The target was the cyanophage baseplate Pam3 plug gp18 domain-containing protein, and the binder was a nanobody; residues are numbered sequentially along each chain.

Target sequence: MQEISLSPSLSQKVYVSLGGQNCAIKLHQRSTGFYIDLYVDDAAIMQGVLCLNCIYLVRYKYLGFKGDLIFVDTKGDADPVYDEIGTRFKLYYASSDEVGR

Starting binder sequence: QVQLVETGGGLVQAGGSLRLSCAASGNLEYAILIGWFRQAPGKQRELVAAIILKTYTEYADSVKGRFTISRDNTKGSVYLQMNSLKPEDTAVYYCAARVEEGPRRGKRYWGRGTQVTVSS

Structure prediction before any mutation:
Amino acid sequence: MQEISLSPSLSQKVYVSLGGQNCAIKLHQRSTGFYIDLYVDDAAIMQGVLCLNCIYLVRYKYLGFKGDLIFVDTKGDADPVYDEIGTRFKLYYASSDEVGR
Amino acid sequence: QVQLVETGGGLVQAGGSLRLSCAASGNLEYAILIGWFRQAPGKQRELVAAIILKTYTEYADSVKGRFTISRDNTKGSVYLQMNSLKPEDTAVYYCAARVEEGPRRGKRYWGRGTQVTVSS
Repeated sequence: MQEISLSPSLSQKVYVSLGGQNCAIKLHQRSTGFYIDLYVDDAAIMQGVLCLNCIYLVRYKYLGFKGDLIFVDTKGDADPVYDEIGTRFKLYYASSDEVGR
Repeated sequence: QVQLVETGGGLVQAGGSLRLSCAASGNLEYAILIGWFRQAPGKQRELVAAIILKTYTEYADSVKGRFTISRDNTKGSVYLQMNSLKPEDTAVYYCAARVEEGPRRGKRYWGRGTQVTVSS
């Protein structure tokens, strides 16, 4: 399990190793919500996924990602918004054992 | 379905201690978040302490070093040890759990709350 370090920003791209996978994560705020793209070894796993509090982001094994990602509000019970990413809304990597599927 | 029941609230002098307990019915083994929120009169409900993904603990800045969250995996109970209590800690304390129950279907479970009152 791993917390992914992020900054409060309207958009950002971070590179991180998750469960032995070389990942790129792109985050961006739209008027309709806060969104994530995920790449492993430069191949898109998912794009344009809405981030919601305590809702797993990848979800499906057939996408080929080992484990899953989840945003958690560490101060309240709200969905992620750009200006508190990393400080309040934290992104976690959960292994398959921690997800339980 | 999950039900959460808090116990251990009460009246205590500043500097004192209380231990809150949360009994859960149902399966919370894969809860994303389990922990404690509080709400003082006229304020929004805020996170106090939580266990995230079984291993991370998060605390509100105002309680760090004074409060400790713990979980008894065999009983499925969650505890909040509150030391060095201050009048500002006066609030209703809620046990809470966040569970994913289906594709993109989050469930939010709340207890009924227990009153903690800290007199000066």

Every structure here, and every gain, loss or tie between designs, is a computational estimate and not a measurement.

We begin with I52F + E100M, a double mutant that was predicted to be strongly deleterious. Ile52 sits in CDR2, where it had rested against Val72 and Tyr92 of the target; Phe52 kept only Val72. Glu100, in CDR3, had paired its charge with target Arg59 and Arg101 and hydrogen-bonded to the backbone of Tyr56. Met100 touched Ile55 and Tyr56 but, being uncharged, could not replace those salt bridges. That loss probably hurt, though the pair does not tell us how the blame divides. The incumbent was still the starting design.

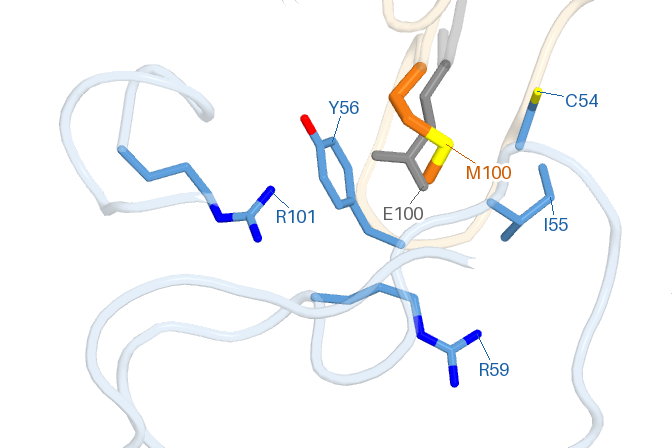
Close-up of E100M, with the old side chain in gray, the new one in orange, and target residues Cys54, Ile55, Tyr56, Arg59 and Arg101 in blue. Only one of the repeated predictions is pictured each time, with dashes for its possible hydrogen bonds; the description keeps to bonds found in a majority of the models.

Next came a single substitution in CDR1, I32W, and it too was predicted to be strongly deleterious. In the incumbent, Ile32 lay against Cys54, Tyr56 and Ile70 of the target, a largely nonpolar patch. With Trp32 the model could not settle on a reliable placement, so there were no new contacts to read. A plausible reason is size: tryptophan is much bulkier than isoleucine, and the space may not have accommodated it. The starting design stayed in place.

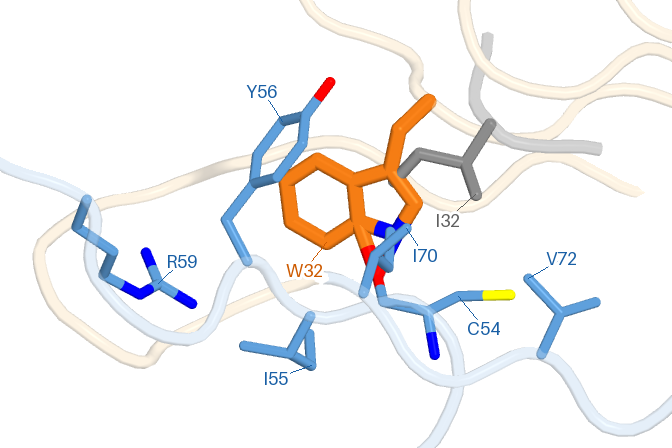
Close-up of I32W, drawn with target residues Cys54, Ile55, Tyr56, Arg59, Ile70 and Val72.

E100L returned to CDR3, this time alone, and was predicted to be strongly deleterious. Leu100 gained a contact with target Ile55 and kept one with Tyr56, so greasy contact was not what went missing. What disappeared was the hydrogen bond to the backbone of Tyr56 and the salt bridges to Arg59 and Arg101. With nothing else changed, the likely inference is that a negative charge matters here, opposite two positive target residues. The incumbent did not change.

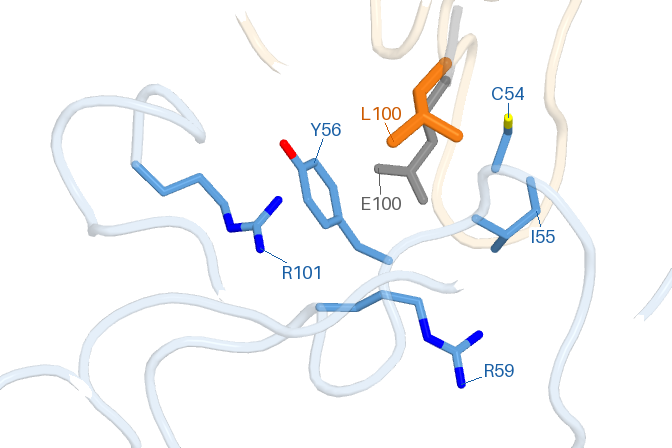
Close-up of E100L, drawn with target residues Cys54, Ile55, Tyr56, Arg59 and Arg101.

What about a smaller aromatic at position 32? The mutant I32Y was predicted to be strongly deleterious. Once again the contacts of Ile32 with target Cys54, Tyr56 and Ile70 gave way to a side chain whose position the model left uncertain. Tyrosine is larger than isoleucine and carries a polar hydroxyl, and either property could sit poorly against this patch. The starting design remained the incumbent.

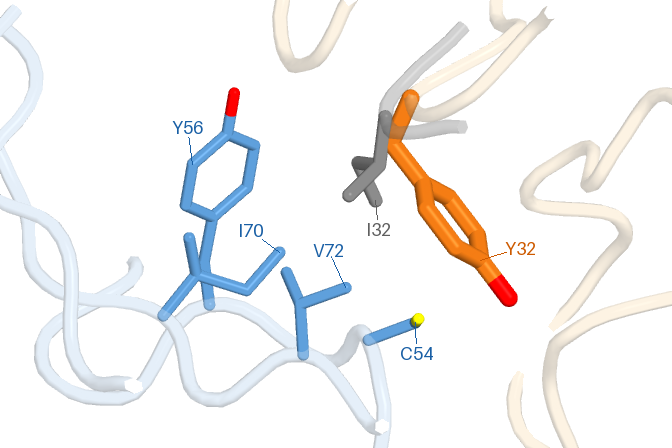
Close-up of I32Y, drawn with target residues Cys54, Tyr56, Ile70 and Val72.

L53W + R108N paired CDR2 with CDR3, and the mutant was predicted to be deleterious, though less severely than those before it. Leu53 had touched target Met1 and Tyr92. Trp53 reached more of the target: Met1, Tyr56, Ile70, Ala94 and Val99. Meanwhile, Arg108 had held a salt bridge with target Asp77, and Asn108 made no lasting contact. Tyr30 of the binder also lost Val99 and Gly100. Losing the charge pair may have outweighed the wider tryptophan contact, but the two substitutions were not separated. The incumbent stood.

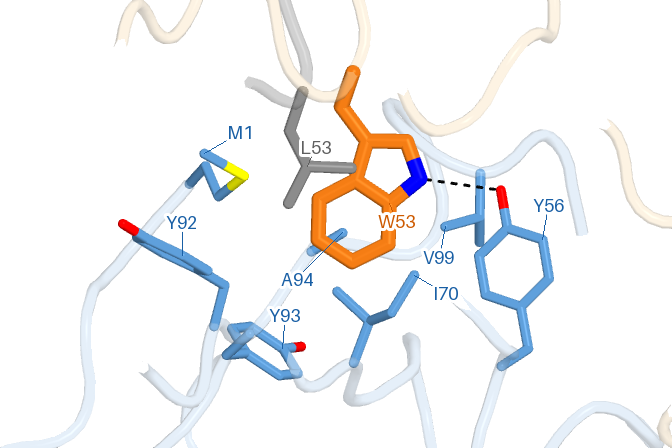
Close-up of L53W, drawn with target residues Met1, Tyr56, Ile70, Tyr92, Tyr93, Ala94 and Val99.

G102N, another CDR3 substitution, was predicted to be neutral. Gly102 had only grazed target Arg59, and Asn102 found no dependable partner of its own. Leu53 lost its contact with Tyr92 in this model, yet the overall estimate hardly moved. The simplest reading is that position 102 contributed little to begin with. The starting design was kept.

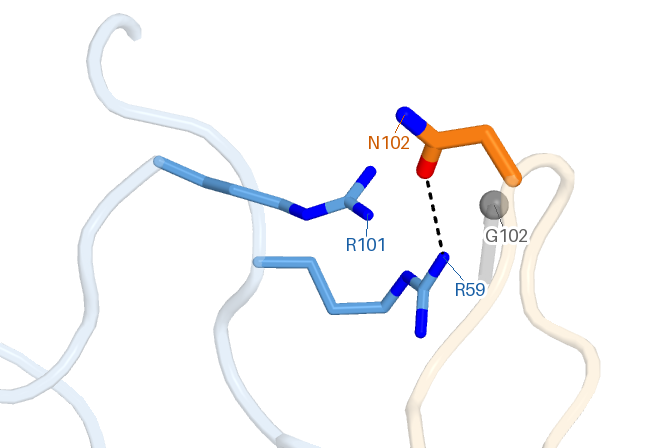
Close-up of G102N, drawn with target residues Arg59 and Arg101.

Then E58A, in CDR2, which was predicted to be beneficial. On paper, Glu58 looked useful: it formed a salt bridge with target Lys90, hydrogen-bonded to Tyr92 and touched Thr74. But it also sat near Glu3 of the target, negative beside negative. Ala58 made no steady contact at all. Relief from that repulsion may have been worth more than the lost bonds. Elsewhere, Leu33 gained Cys54, Ile52 gained Met1 and Pro103 gained Arg59, while Tyr30 and Leu53 lost some contacts. This mutant became the incumbent, so Ala58 was carried forward.

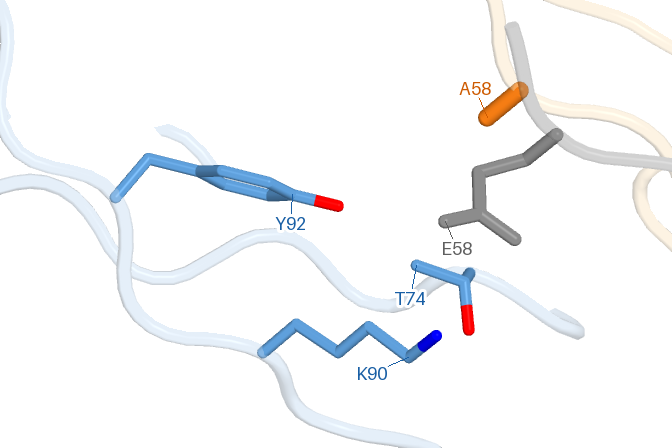
Close-up of E58A, drawn with target residues Thr74, Lys90 and Tyr92.

On that new background, I52K + P103Y was predicted to be strongly deleterious. Ile52 had been touching Met1, Val72 and Tyr92 of the target, and Pro103 had been touching Arg59 and Tyr60. Neither replacement could be placed with confidence. A charged lysine is a poor match for the nonpolar side chains of Met1 and Val72, which may be part of the trouble, but the tyrosine could share the blame. The E58A mutant stayed the incumbent.

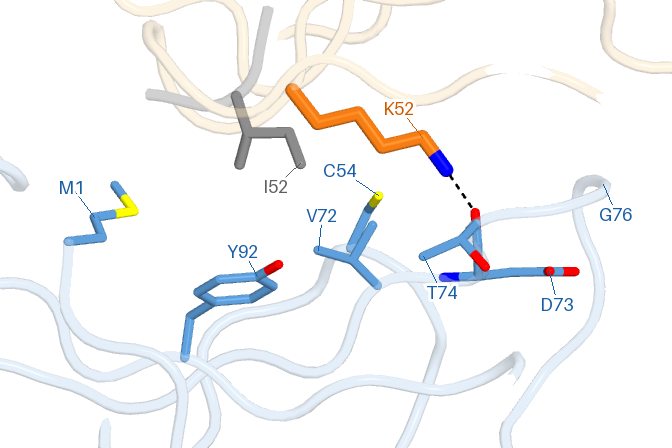
Close-up of I52K, drawn with target residues Met1, Cys54, Val72, Asp73, Thr74, Gly76 and Tyr92.

L53V + E100D made two modest swaps, and the mutant was predicted to be beneficial. Val53 kept the contact with target Met1 and added Glu98. Asp100 preserved the negative charge: it kept the salt bridge with Arg59 and the hydrogen bond to the backbone of Tyr56, and also touched Ile55. Keeping the acid while shortening it plausibly helped, but the valine came along too, so the credit stays shared. Around them, Ile32 gained Ile55, although Arg105 now lay close to Arg59, like charge near like. Both substitutions entered the new incumbent.

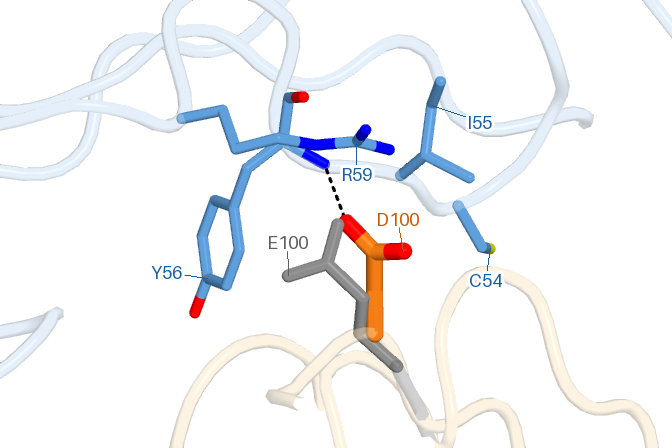
Close-up of E100D, drawn with target residues Cys54, Ile55, Tyr56 and Arg59.

R98M + K107T, both in CDR3, was predicted to be beneficial. Arg98 had touched target Cys54 and formed a salt bridge with Asp77. Met98 gave up that charge pair but lay against both residues. Position 107 had no steady target contact before or after. Methionine may simply suit the neighborhood of Cys54 better than a charged side chain does, but the contacts do not really explain the gain, and threonine's share is unknown. Both substitutions were carried into the new incumbent.

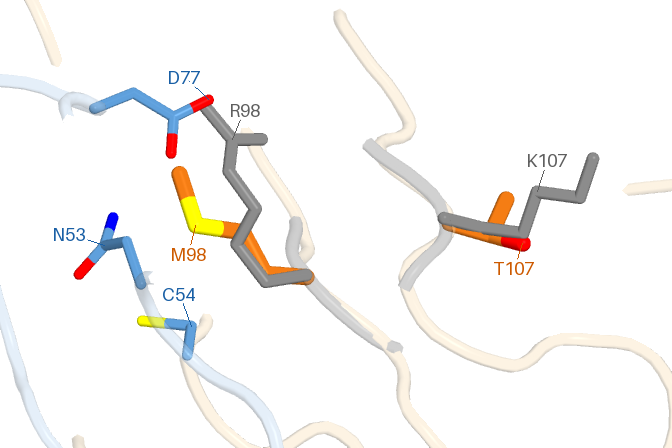
Close-up of R98M + K107T, drawn with target residues Asn53, Cys54 and Asp77.

K54W + Y56L, in CDR2, was predicted to be neutral. Lys54 had only brushed target Asp97 and Glu98, and Trp54 held no steady contact. Tyr56 had rested on Met1 and Tyr92, and Leu56 rested on the same two. Leucine is nonpolar as well, so it could plausibly stand in for the ring. The previous incumbent was retained, with Lys54 and Tyr56.

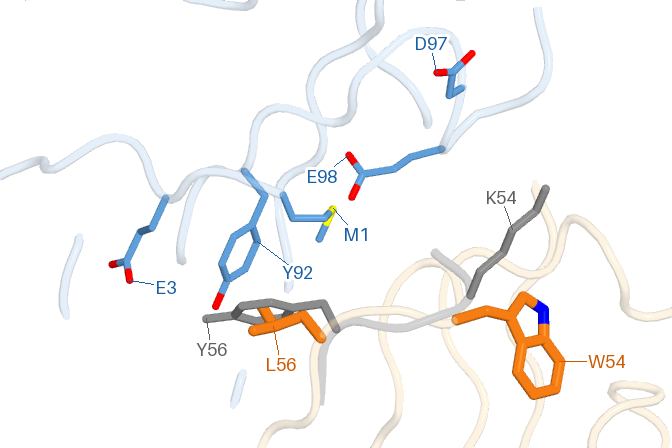
Close-up of Y56L + K54W, drawn with target residues Met1, Glu3, Tyr92, Asp97 and Glu98.

V53K + D100Y was predicted to be strongly deleterious. Val53 had contacted target Met1 and Glu98, while Asp100 had paired with Arg59 and hydrogen-bonded to the backbone of Tyr56. The model could place neither new side chain reliably. D100Y removed the negative charge facing Arg59, a likely source of harm, but what V53K added cannot be separated out. The incumbent was unchanged.

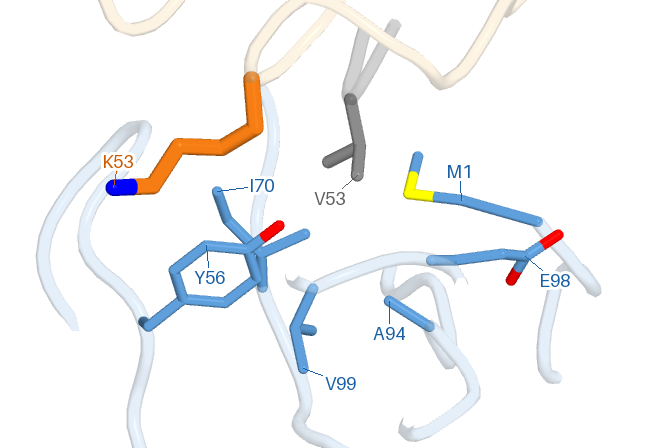
Close-up of V53K, drawn with target residues Met1, Tyr56, Ile70, Ala94, Glu98 and Val99.

R105V + R108K, back in CDR3, was predicted to be neutral. Arg105 had scarcely met target Ile55, and Val105 did no more. At 108, the lysine kept the contact and salt bridge with Asp77, while its hydrogen bond moved from the backbone of Asn53 to that of Asp77. One positive side chain replaced another, which fits the lack of change. Arg104 and Pro103 picked up contacts, and Ile32 lost Ile55. The incumbent kept both arginines.

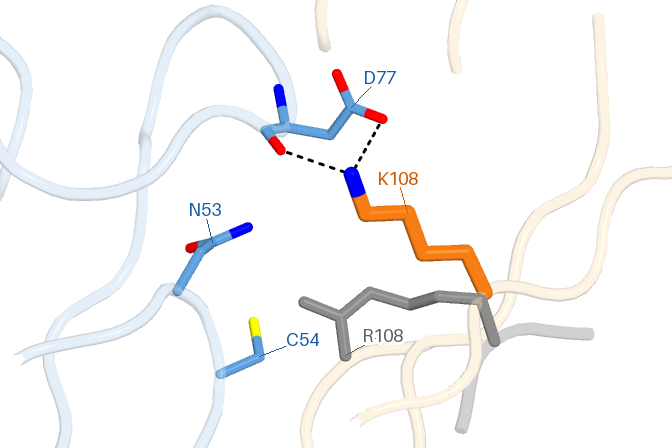
Close-up of R108K, drawn with target residues Asn53, Cys54 and Asp77.

I32Y + V53I was predicted to be strongly deleterious, and here the contacts could mislead us. Tyr32 kept all four of isoleucine's target neighbors, Cys54, Ile55, Tyr56 and Ile70, and added a hydrogen bond to the backbone of Cys54. Ile53 spread over Met1, Tyr56, Ala94, Glu98 and Val99. Against that, Asp100 lost Ile55, Met98 lost Asp77 and Leu47 lost Lys75. Those losses seem too small to account for the result, so it remains largely unexplained. The incumbent held.

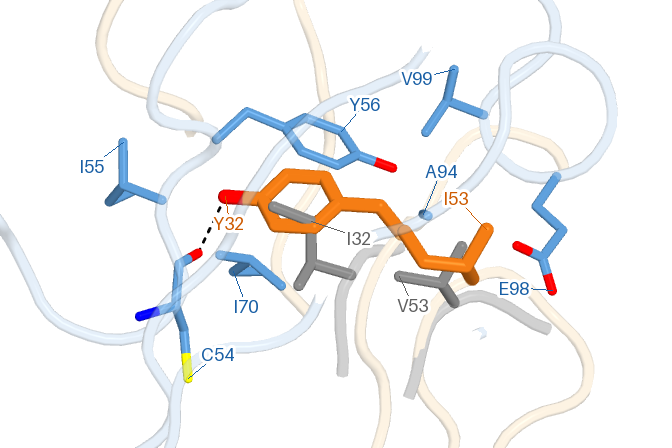
Close-up of V53I + I32Y, drawn with target residues Cys54, Ile55, Tyr56, Ile70, Ala94, Glu98 and Val99.

D100Y + G102W was predicted to be deleterious. Tyr100 still touched target Ile55 and Tyr56, and Trp102 now lay against Arg59 and Tyr60, where glycine had barely reached. But the salt bridge from position 100 to Arg59 was gone, along with the hydrogen bond to the backbone of Tyr56. Added aromatic contact apparently did not make up for the lost charge, though the tryptophan may have done harm of its own. The incumbent stayed.

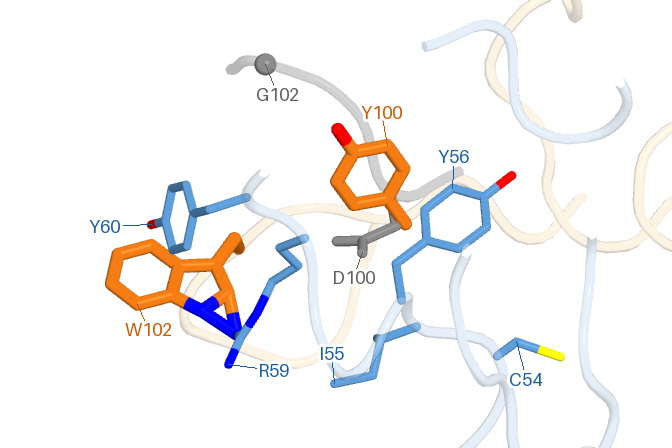
Close-up of D100Y + G102W, drawn with target residues Cys54, Ile55, Tyr56, Arg59 and Tyr60.

V53P, a lone substitution in CDR2, was predicted to be deleterious. Val53 had touched target Met1 and Glu98; Pro53 held neither. Nearby contacts rearranged: Tyr30 gained Val99 and Gly100, and Ile52 exchanged Met1 for Tyr92, while Ile32 lost Ile55 and Leu33 lost Cys54. Proline restricts the backbone, which may have disturbed the loop. Val53 therefore stayed in the incumbent.

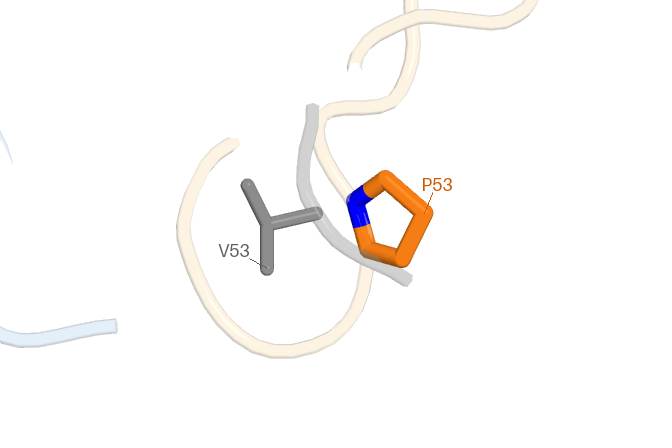
Close-up of V53P, with the old binder laid onto the new pose; no target residue is close enough to be drawn.

I32F + R105W was predicted to be strongly deleterious. Ile32 had been lying against target Cys54, Ile55, Tyr56 and Ile70, whereas Arg105 had barely touched Ile55. Neither Phe32 nor Trp105 received a trustworthy position. Phenylalanine is nonpolar like isoleucine, so its larger aromatic ring is a possible culprit, but the bulky tryptophan came with it. The incumbent was not replaced.

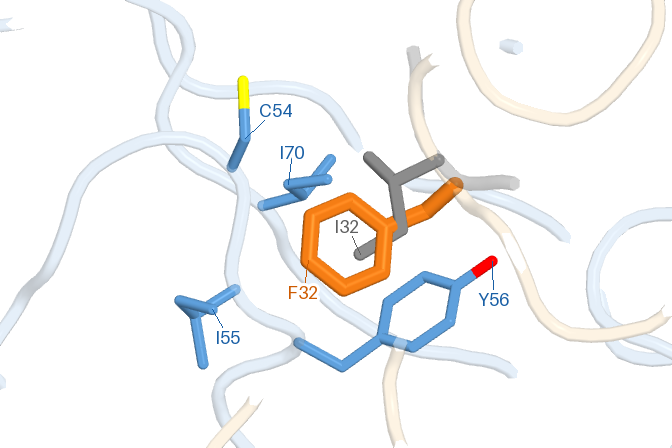
Close-up of I32F, drawn with target residues Cys54, Ile55, Tyr56 and Ile70.

That was the end of the series, and the R98M + K107T mutant finished as the overall best. It carried L53V, E58A, R98M, E100D and K107T together, and was predicted to be far better than the starting design.

Final binder sequence: QVQLVETGGGLVQAGGSLRLSCAASGNLEYAILIGWFRQAPGKQRELVAAIIVKTYTAYADSVKGRFTISRDNTKGSVYLQMNSLKPEDTAVYYCAAMVDEGPRRGTRYWGRGTQVTVSS

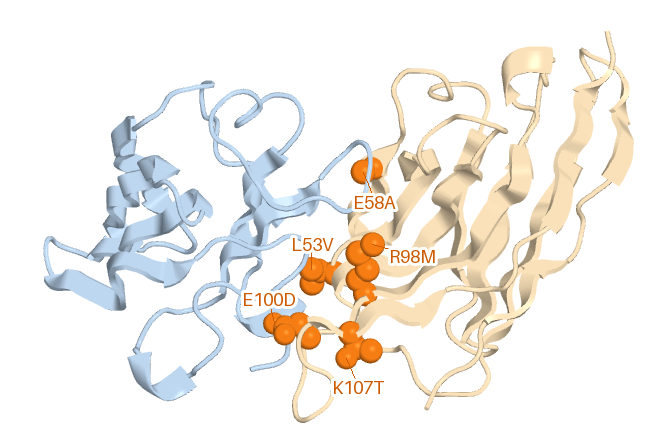
The whole final complex, with the target in pale blue, the binder in pale orange, and the side chains that differ from the start as orange spheres.

So what does this target want from a binder? The predictions favor isoleucine at position 32, against Cys54, Ile55, Tyr56 and Ile70. Tryptophan and tyrosine each failed there alone, and phenylalanine did no better in company. At 52 they favor keeping isoleucine near Met1 and Val72; phenylalanine and lysine both fared badly, but always beside a second substitution. At 53, valine is the safest choice beside Met1 and Glu98, and proline is one to avoid.

Position 100 wants a short acid facing Arg59. Leucine alone was costly, and every other uncharged replacement appeared in a mutant that lost ground. Position 108 seems to want a positive charge facing Asp77: lysine was tolerated, while asparagine appeared in a losing pair. At 98, methionine beside Cys54 and Asp77 is favored, with the doubt that it arrived alongside K107T. At 58, small and neutral beats an acid near Glu3.

Positions 54, 56 and 102 look more forgiving, at least for the milder changes. The broader lesson is to match charge where the target offers a clear partner, keep side chains compact on the nonpolar patch, and not to judge a design by its number of contacts. Glu58 had several and was better gone, at least in these predictions.